# Side Chains at the Interface Between a Nanobody and a Massilia Zinc-Binding Domain Protein

## The helical surface under the binder

The surface covered by the binder is mostly helical. It belongs to a probable zinc-binding domain-containing protein from the bacterium Massilia, and the chain used here may be only one domain of it. The binder is a nanobody, a single antibody domain that reaches its target through three loops: CDR1, CDR2 and CDR3. Both chains are numbered sequentially, not by an antibody scheme.

Target sequence: MDALKKKRGLPPPATALADPRQWSEKSQGSVAASFRTHYTDQAYRCHACRKEALFSAAEQKFVYEVKKTHIDVRRVLCEACWRERRAVQGKIAACEAQWAASKPELALDAAFLSTWRALLLEHHHYGARLNRATSNMLHKLLDRLVEAN

Starting nanobody sequence: QVQLVESGGGLVQAGGSLTLSCVASGRTYSIQIVGWFRQAPGKEREFVAAIILFNSKTNYADSVKGRFTISRDDAKNTVYLQMNSLKPEETAVYYCAAEPVATTNYPPENFDYWGQGTQVTVSS

Here is the predicted structure of the unmutated complex.
Amino acid sequence: MDALKKKRGLPPPATALADPRQWSEKSQGSVAASFRTHYTDQAYRCHACRKEALFSAAEQKFVYEVKKTHIDVRRVLCEACWRERRAVQGKIAACEAQWAASKPELALDAAFLSTWRALLLEHHHYGARLNRATSNMLHKLLDRLVEAN
Amino acid sequence: QVQLVESGGGLVQAGGSLTLSCVASGRTYSIQIVGWFRQAPGKEREFVAAIILFNSKTNYADSVKGRFTISRDDAKNTVYLQMNSLKPEETAVYYCAAEPVATTNYPPENFDYWGQGTQVTVSS
């Protein structure tokens, strides 16, 4: 197949008109962003799965003007990995709630502690800050359980 | 999902040495234990060695203590089994297995993920 025909078949990057008056108040204070007249399709590579992804101009307009996401926030995860990060965050919150309610029992539960620790590491893989205090606590508790062989 | 791939099996003379490798891929953050098992013809799958990943604590079957060493290379997501002073009765298919819960016992039914196995043959 002719390489020229493949390149001619690629759609051009789409654009959408920007309306900065619709941005959040904090975004309207951004000096660099004050010159933006259009959004343009942004191709990027997901930091977690490394697949190519697109932050379309239309989606940028919705995100910045309707959802009021700060104009300087850059998309680093693809939609699938972002959903996975959110799911992991929810599971961590569930572990925290269970822990708050049942510490003495759960401190002896190797399956619960192992799951919680794995979730913290997965969340960190998706770019979240690792909760060092919780990670250290889980390490100590698991050490005690495996030492008691 | 986690996938495990063993390599390094083969034919070796009694008293010889062999190194097995187990490469993990996929959601490896969920794995807490990697173990080696073996199965000789007509026998049940038996535990050989395990390593607990969060603290590197190792455990061995009594029959292999002092001769086998389990180790890891986190950069390569690989666990190794160094087998020295091999005996003909250690002829078997060797399997790598992984478990998401840190435990102190290693029956095969506790392990969620298994490799395809690699044949080790020790000639007299």

The structures and binding effects described here are all computed; plausible as they may be, none has been measured.

The target offered a mixed surface. A110, A111 and S114 formed a small-residue patch, L142 and V146 were greasy, and R117, E122, D143 and E147 carried charge. In the starting model, CDR1 placed R27 in salt bridges with target E84 and E122, Y29 against E122 and H125, and Q32 against S114. From CDR2, I52 touched V146, F54 lay among R117, H139, L142, D143 and V146, and N55 hydrogen-bonded to D143. In CDR3, V101 sat on A110 and A111, the backbone of A102 hydrogen-bonded to S114, and T104 met V146 and N149.

Each mutant below was compared with the parent sequence, meaning the best design up to that point.

## The CDR2 tip and its neighbors

The F54->M form of the binder was predicted to grip the target less tightly, so the parent sequence stayed as it was. F54 had filled a site lined by target residues R117, H139, L142, D143 and V146. The model gave no dependable placement for M54, so its new contacts could not be read. Methionine is greasy but not aromatic, and the loss of the flat ring may have been what mattered.

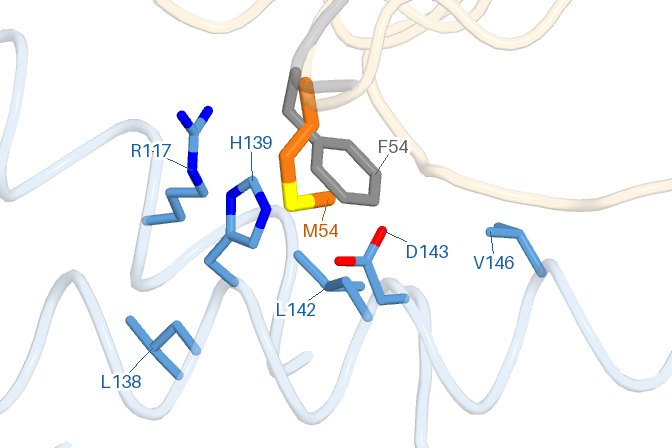
Close-up of F54->M laid onto the earlier design's pose, with the old side chain in gray, the new one in orange and target residues, including R117, H139, L142 and V146, in blue. In every panel, a dashed line is a polar contact in that particular model; the text counts only contacts that most of the models share.

If I52->L and F54->M were made together, binding to the target would probably be compromised, and neither swap was kept. I52 had touched target V146 beside the broader F54 contact. Neither replacement was positioned reliably. The loss of the ring at 54 may again have contributed, but the pair does not show what I52->L would do alone.

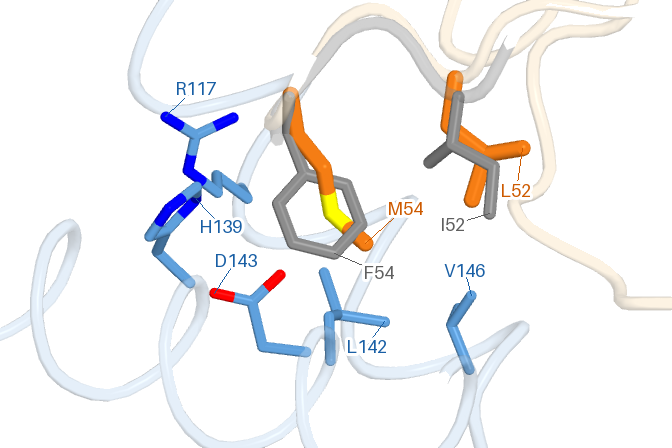
Close-up of I52->L and F54->M, with target residues R117, H139, L142, D143 and V146.

Assessed with Y29->L and F54->Q, the binder was predicted to underperform the parent sequence, which was retained. Y29 had rested on target E122 and H125 and hydrogen-bonded to H125, while F54 held its CDR2 site. The model could not settle either new side chain. Glutamine is polar and has no ring, which may have suited the greasy L142 and V146 poorly; the share owed to Y29->L stayed unknown.

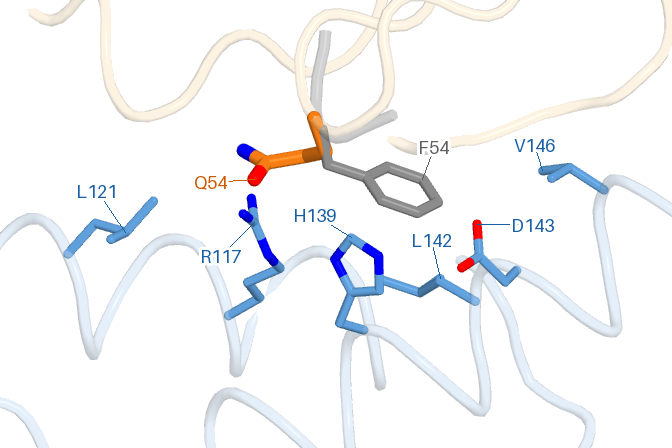
Close-up of F54->Q laid onto the earlier design's pose, with target residues including R117, H139, L142, D143 and V146.

## The small-residue patch and the CDR2 site

The mutant with Q32->E and V101->I was predicted to grip the target less tightly, and the parent sequence was unchanged. Q32 had packed against target S114, and V101 against A110 and A111. No trustworthy contacts emerged for E32 or I101. One swap added a negative charge and the other a little bulk; either may have disturbed the fit, and this mutant could not separate them.

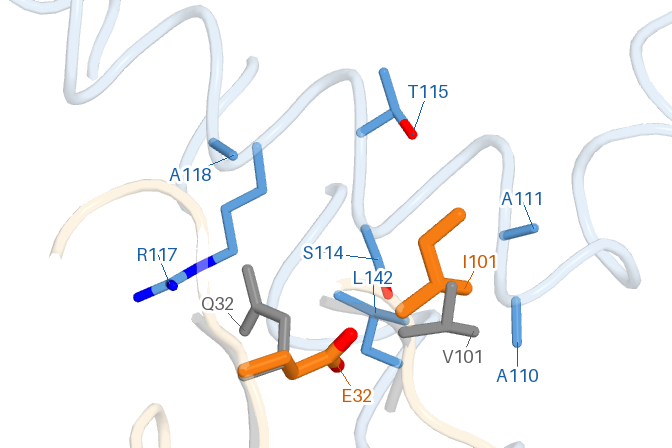
Close-up of Q32->E and V101->I laid onto the earlier design's pose, with target residues including A110, A111, S114 and R117.

If Y29->Q and F54->K were made, binding would probably be compromised, and the parent sequence was left alone. The swaps replaced two aromatic residues, one facing target E122 and H125, the other spanning R117 to V146. Neither new side chain had a well-defined position. Lysine's positive charge may have been unwelcome near target R117, despite D143 being close by, but the effect of Y29->Q was not isolated.

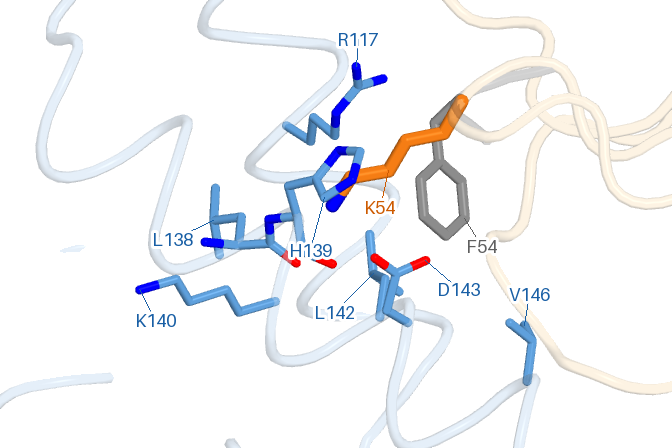
Close-up of F54->K laid onto the earlier design's pose, with target residues including R117, H139, L142, D143 and V146.

Assessed with Q32->H alone, the binder was expected to underperform the parent sequence, so Q32 was retained. Q32 had packed against target S114, whereas the placement of H32 was uncertain. Histidine is polar too, but it swaps a flexible amide for a ring, and that change of shape may have cost the local fit.

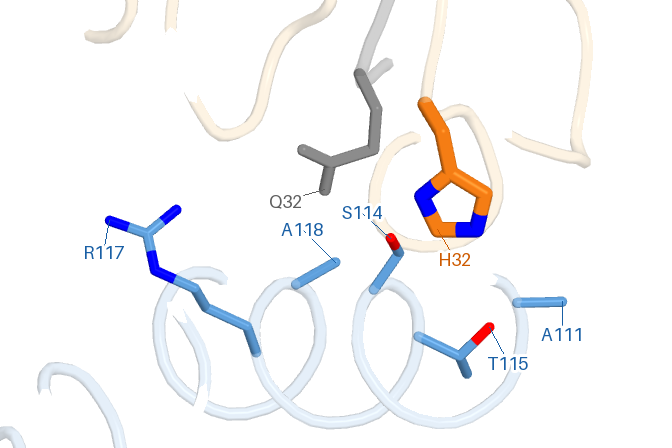
Close-up of Q32->H, with target residues including A111, S114, R117 and A118.

The V101->A form was predicted to grip the target less tightly, and V101 stayed in the parent sequence. V101 had covered target A110 and A111, while A101 had no firmly modelled contacts. Alanine is smaller, so it probably left less greasy surface to cover the two target alanines. Here a single swap isolated the effect.

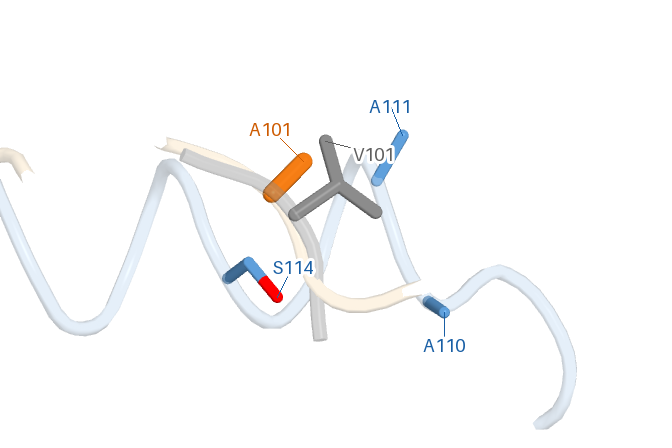
Close-up of V101->A laid onto the earlier design's pose, with target residues A110, A111 and S114.

## Positions 29 and 54 together

If Y29->L and F54->W were made together, binding would probably be improved, and this double mutant became the new parent sequence. L29 gave up the tyrosine's hydrogen bond to target H125 but packed on L121 as well as E122 and H125. W54 kept contact with R117, H139, L142 and V146 and hydrogen-bonded to D143. Tryptophan pairs a large aromatic surface with a polar group, which may suit this mixed site. There were losses too: R27 no longer bridged to E84, and I52 no longer touched V146. The gain belonged to the pair, since neither swap was tested alone.

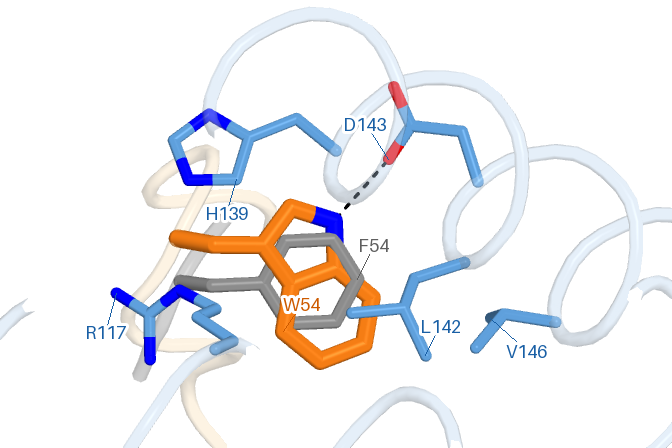
Close-up of F54->W, with target residues R117, H139, L142, D143 and V146.

Assessed with W54->N, the binder was predicted to fall far short of the parent sequence, so W54 was kept. W54 had supplied both the broad packing and the hydrogen bond to target D143. N54 could not be placed with confidence. Asparagine is polar but small and has no ring, so it probably could not replace the tryptophan's packing.

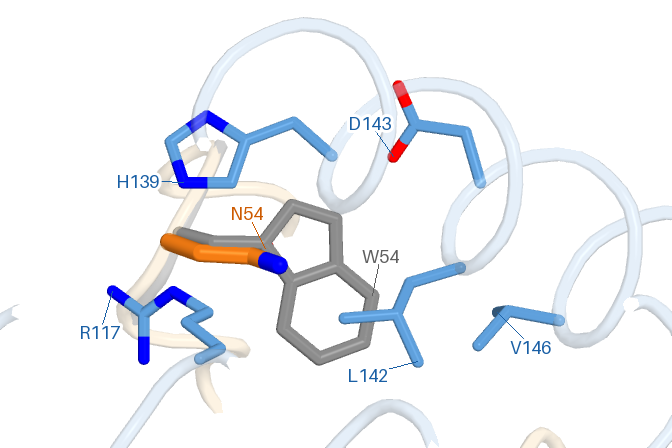
Close-up of W54->N laid onto the earlier design's pose, with target residues R117, H139, L142, D143 and V146.

## Glutamine 32 and the edge of CDR3

The Q32->W form was predicted to grip the target far less tightly, and the parent sequence did not change. In this parent, Q32 did more than in the starting model: its side chain hydrogen-bonded to the backbone of target S114 and to R117, besides packing on S114. W32 had no reliably modelled contacts. Tryptophan is much larger, and its bulk was probably a poor match for a place held by a slim amide.

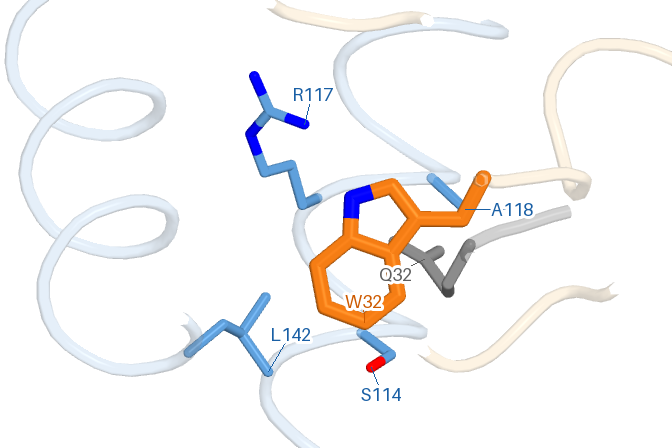
Close-up of Q32->W, with target residues S114, R117, A118 and L142.

If Q32->Y and T104->Y were made, binding would probably be badly compromised, and neither swap was carried forward. Q32 had bonded to S114 and R117, while T104 had packed on target V146 and N149. The positions of both tyrosines were unresolved. Each swap added a bulky ring, which may have crowded the interface, but the blame could not be divided between them.

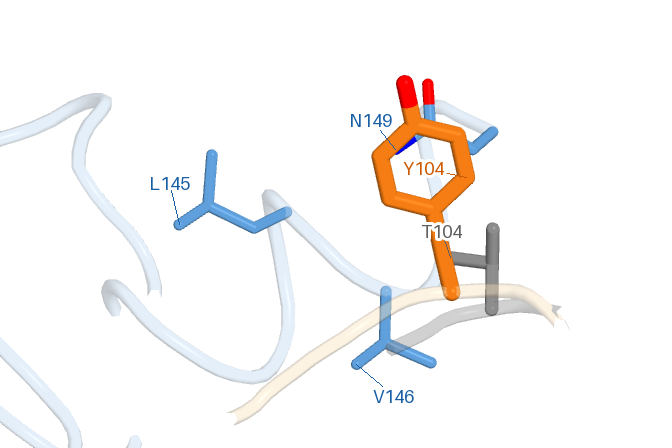
Close-up of T104->Y laid onto the earlier design's pose, with target residues L145, V146 and N149.

## The interface margin and CDR1

Assessed with S30->A and P100->K, the binder was predicted to outperform the parent sequence, and both swaps were carried forward. S30 in CDR1 had only a glancing contact with target A118, and P100 in CDR3 an equally light one with S114. A30 and K100 kept those same slight contacts. The contacts therefore do not explain the gain, nor do they show which swap produced it.

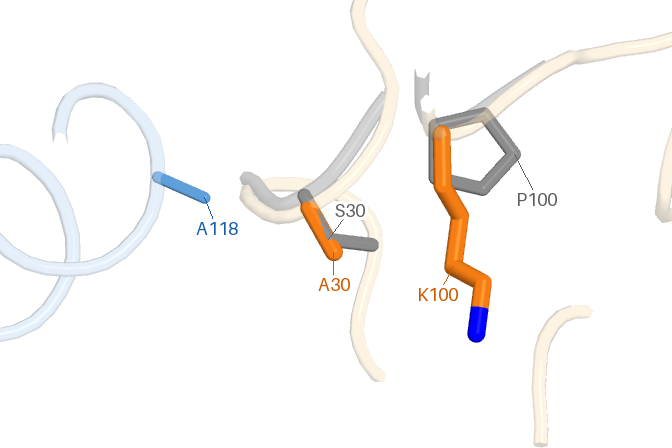
Close-up of S30->A and P100->K, with target residue A118.

The Q32->E mutant was predicted to grip the target far less tightly, so Q32 remained. The glutamine had bonded to the backbone of target S114 and to R117; no settled pose was found for E32. Glutamate is nearly the same size but negatively charged. A charge that might have been expected to please R117 did not help in the prediction, perhaps because this spot favors a neutral amide.

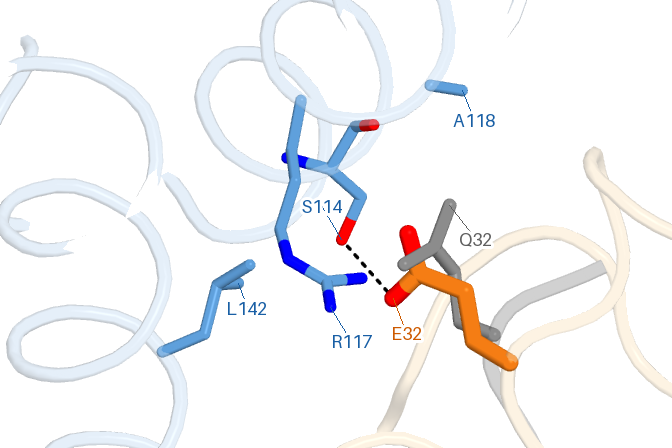
Close-up of Q32->E, with target residues S114, R117, A118 and L142.

If L29->H were made, binding would probably be severely compromised, and L29 was retained. L29 had packed on target L121 and H125, while the contacts of H29 remained undetermined. Histidine is more polar than leucine, which probably made it a weaker partner for the greasy L121.

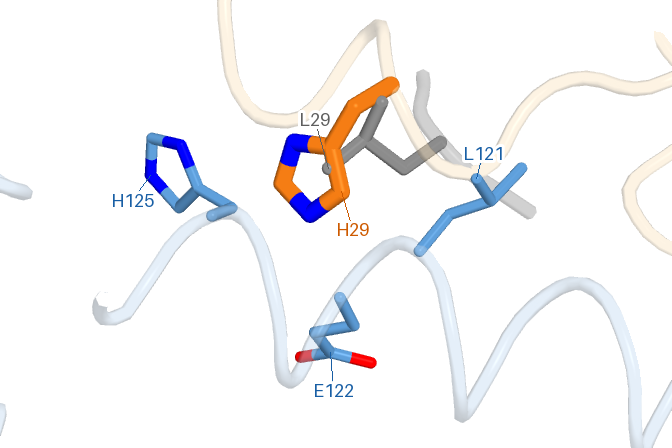
Close-up of L29->H, with target residues L121, E122 and H125.

## CDR3 position 104

Assessed with T104->A, the binder was predicted to outperform the parent sequence, and the swap was adopted. T104 had packed on target V146 and N149; A104 kept V146 but let go of N149. Alanine is smaller and lacks threonine's hydroxyl, so a compact, nonpolar side chain may simply have suited V146 better.

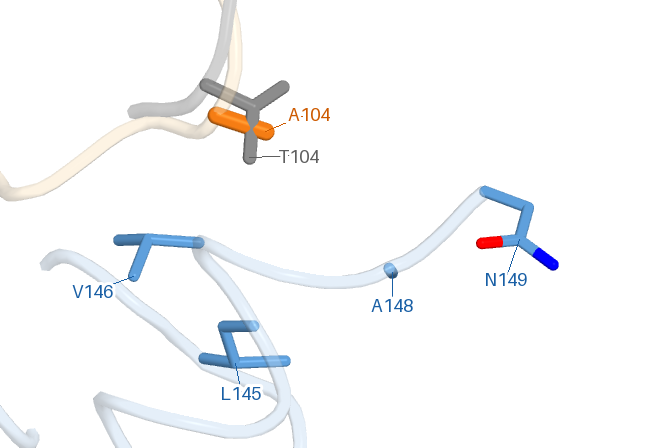
Close-up of T104->A, with target residues L145, V146, A148 and N149.

## The assembled interface

The best design overall was the T104->A mutant, which also carried Y29->L, S30->A, F54->W and P100->K. It was predicted to bind far better than the starting nanobody.

Final nanobody sequence: QVQLVESGGGLVQAGGSLTLSCVASGRTLAIQIVGWFRQAPGKEREFVAAIILWNSKTNYADSVKGRFTISRDDAKNTVYLQMNSLKPEETAVYYCAAEKVATANYPPENFDYWGQGTQVTVSS

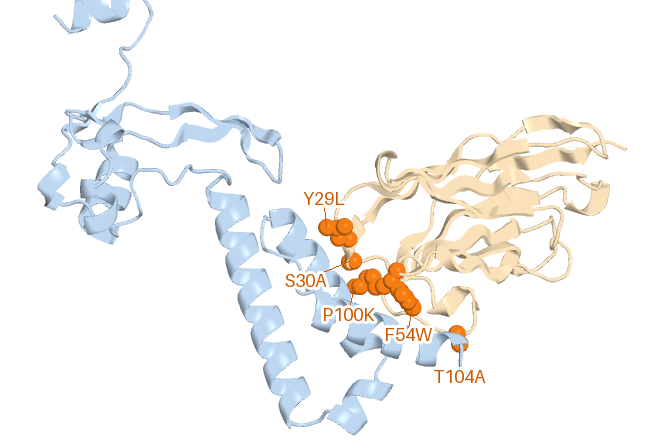
The whole final complex, with the target in pale blue, the binder in pale orange and the side chains that differ from the start shown as orange spheres.

## What this target wants from a binder

The predictions favored a large aromatic side chain at position 54, facing target R117, H139, L142, D143 and V146. Tryptophan did best, though it arrived together with Y29->L. Methionine, glutamine, lysine and asparagine all did worse, some of them in pairs. Beside it, N55 hydrogen-bonded to D143 in both the starting and final models.

Position 32 favored glutamine, whose side chain reached the S114 backbone and R117 in the final model. Histidine, tryptophan and glutamate each failed alone, and tyrosine failed in a pair, so added rings or a negative charge are best avoided there.

At position 29, leucine suited L121, E122 and H125 in the improved designs, and histidine was much worse. Leucine was not enough by itself, however: it also appeared in a weaker mutant alongside F54->Q.

In CDR3, V101 was worth keeping against A110 and A111, since alanine was too little and isoleucine appeared only in a losing pair. The backbone of A102 held S114. Position 104 favored small alanine against V146, while tyrosine remains doubtful because it was tested only with Q32->Y.

Charge helped at the edges, where the final model paired R27 with E122 and K57 with E147. The benefit of A30 and K100 was predicted only for the two together, and its cause remains open.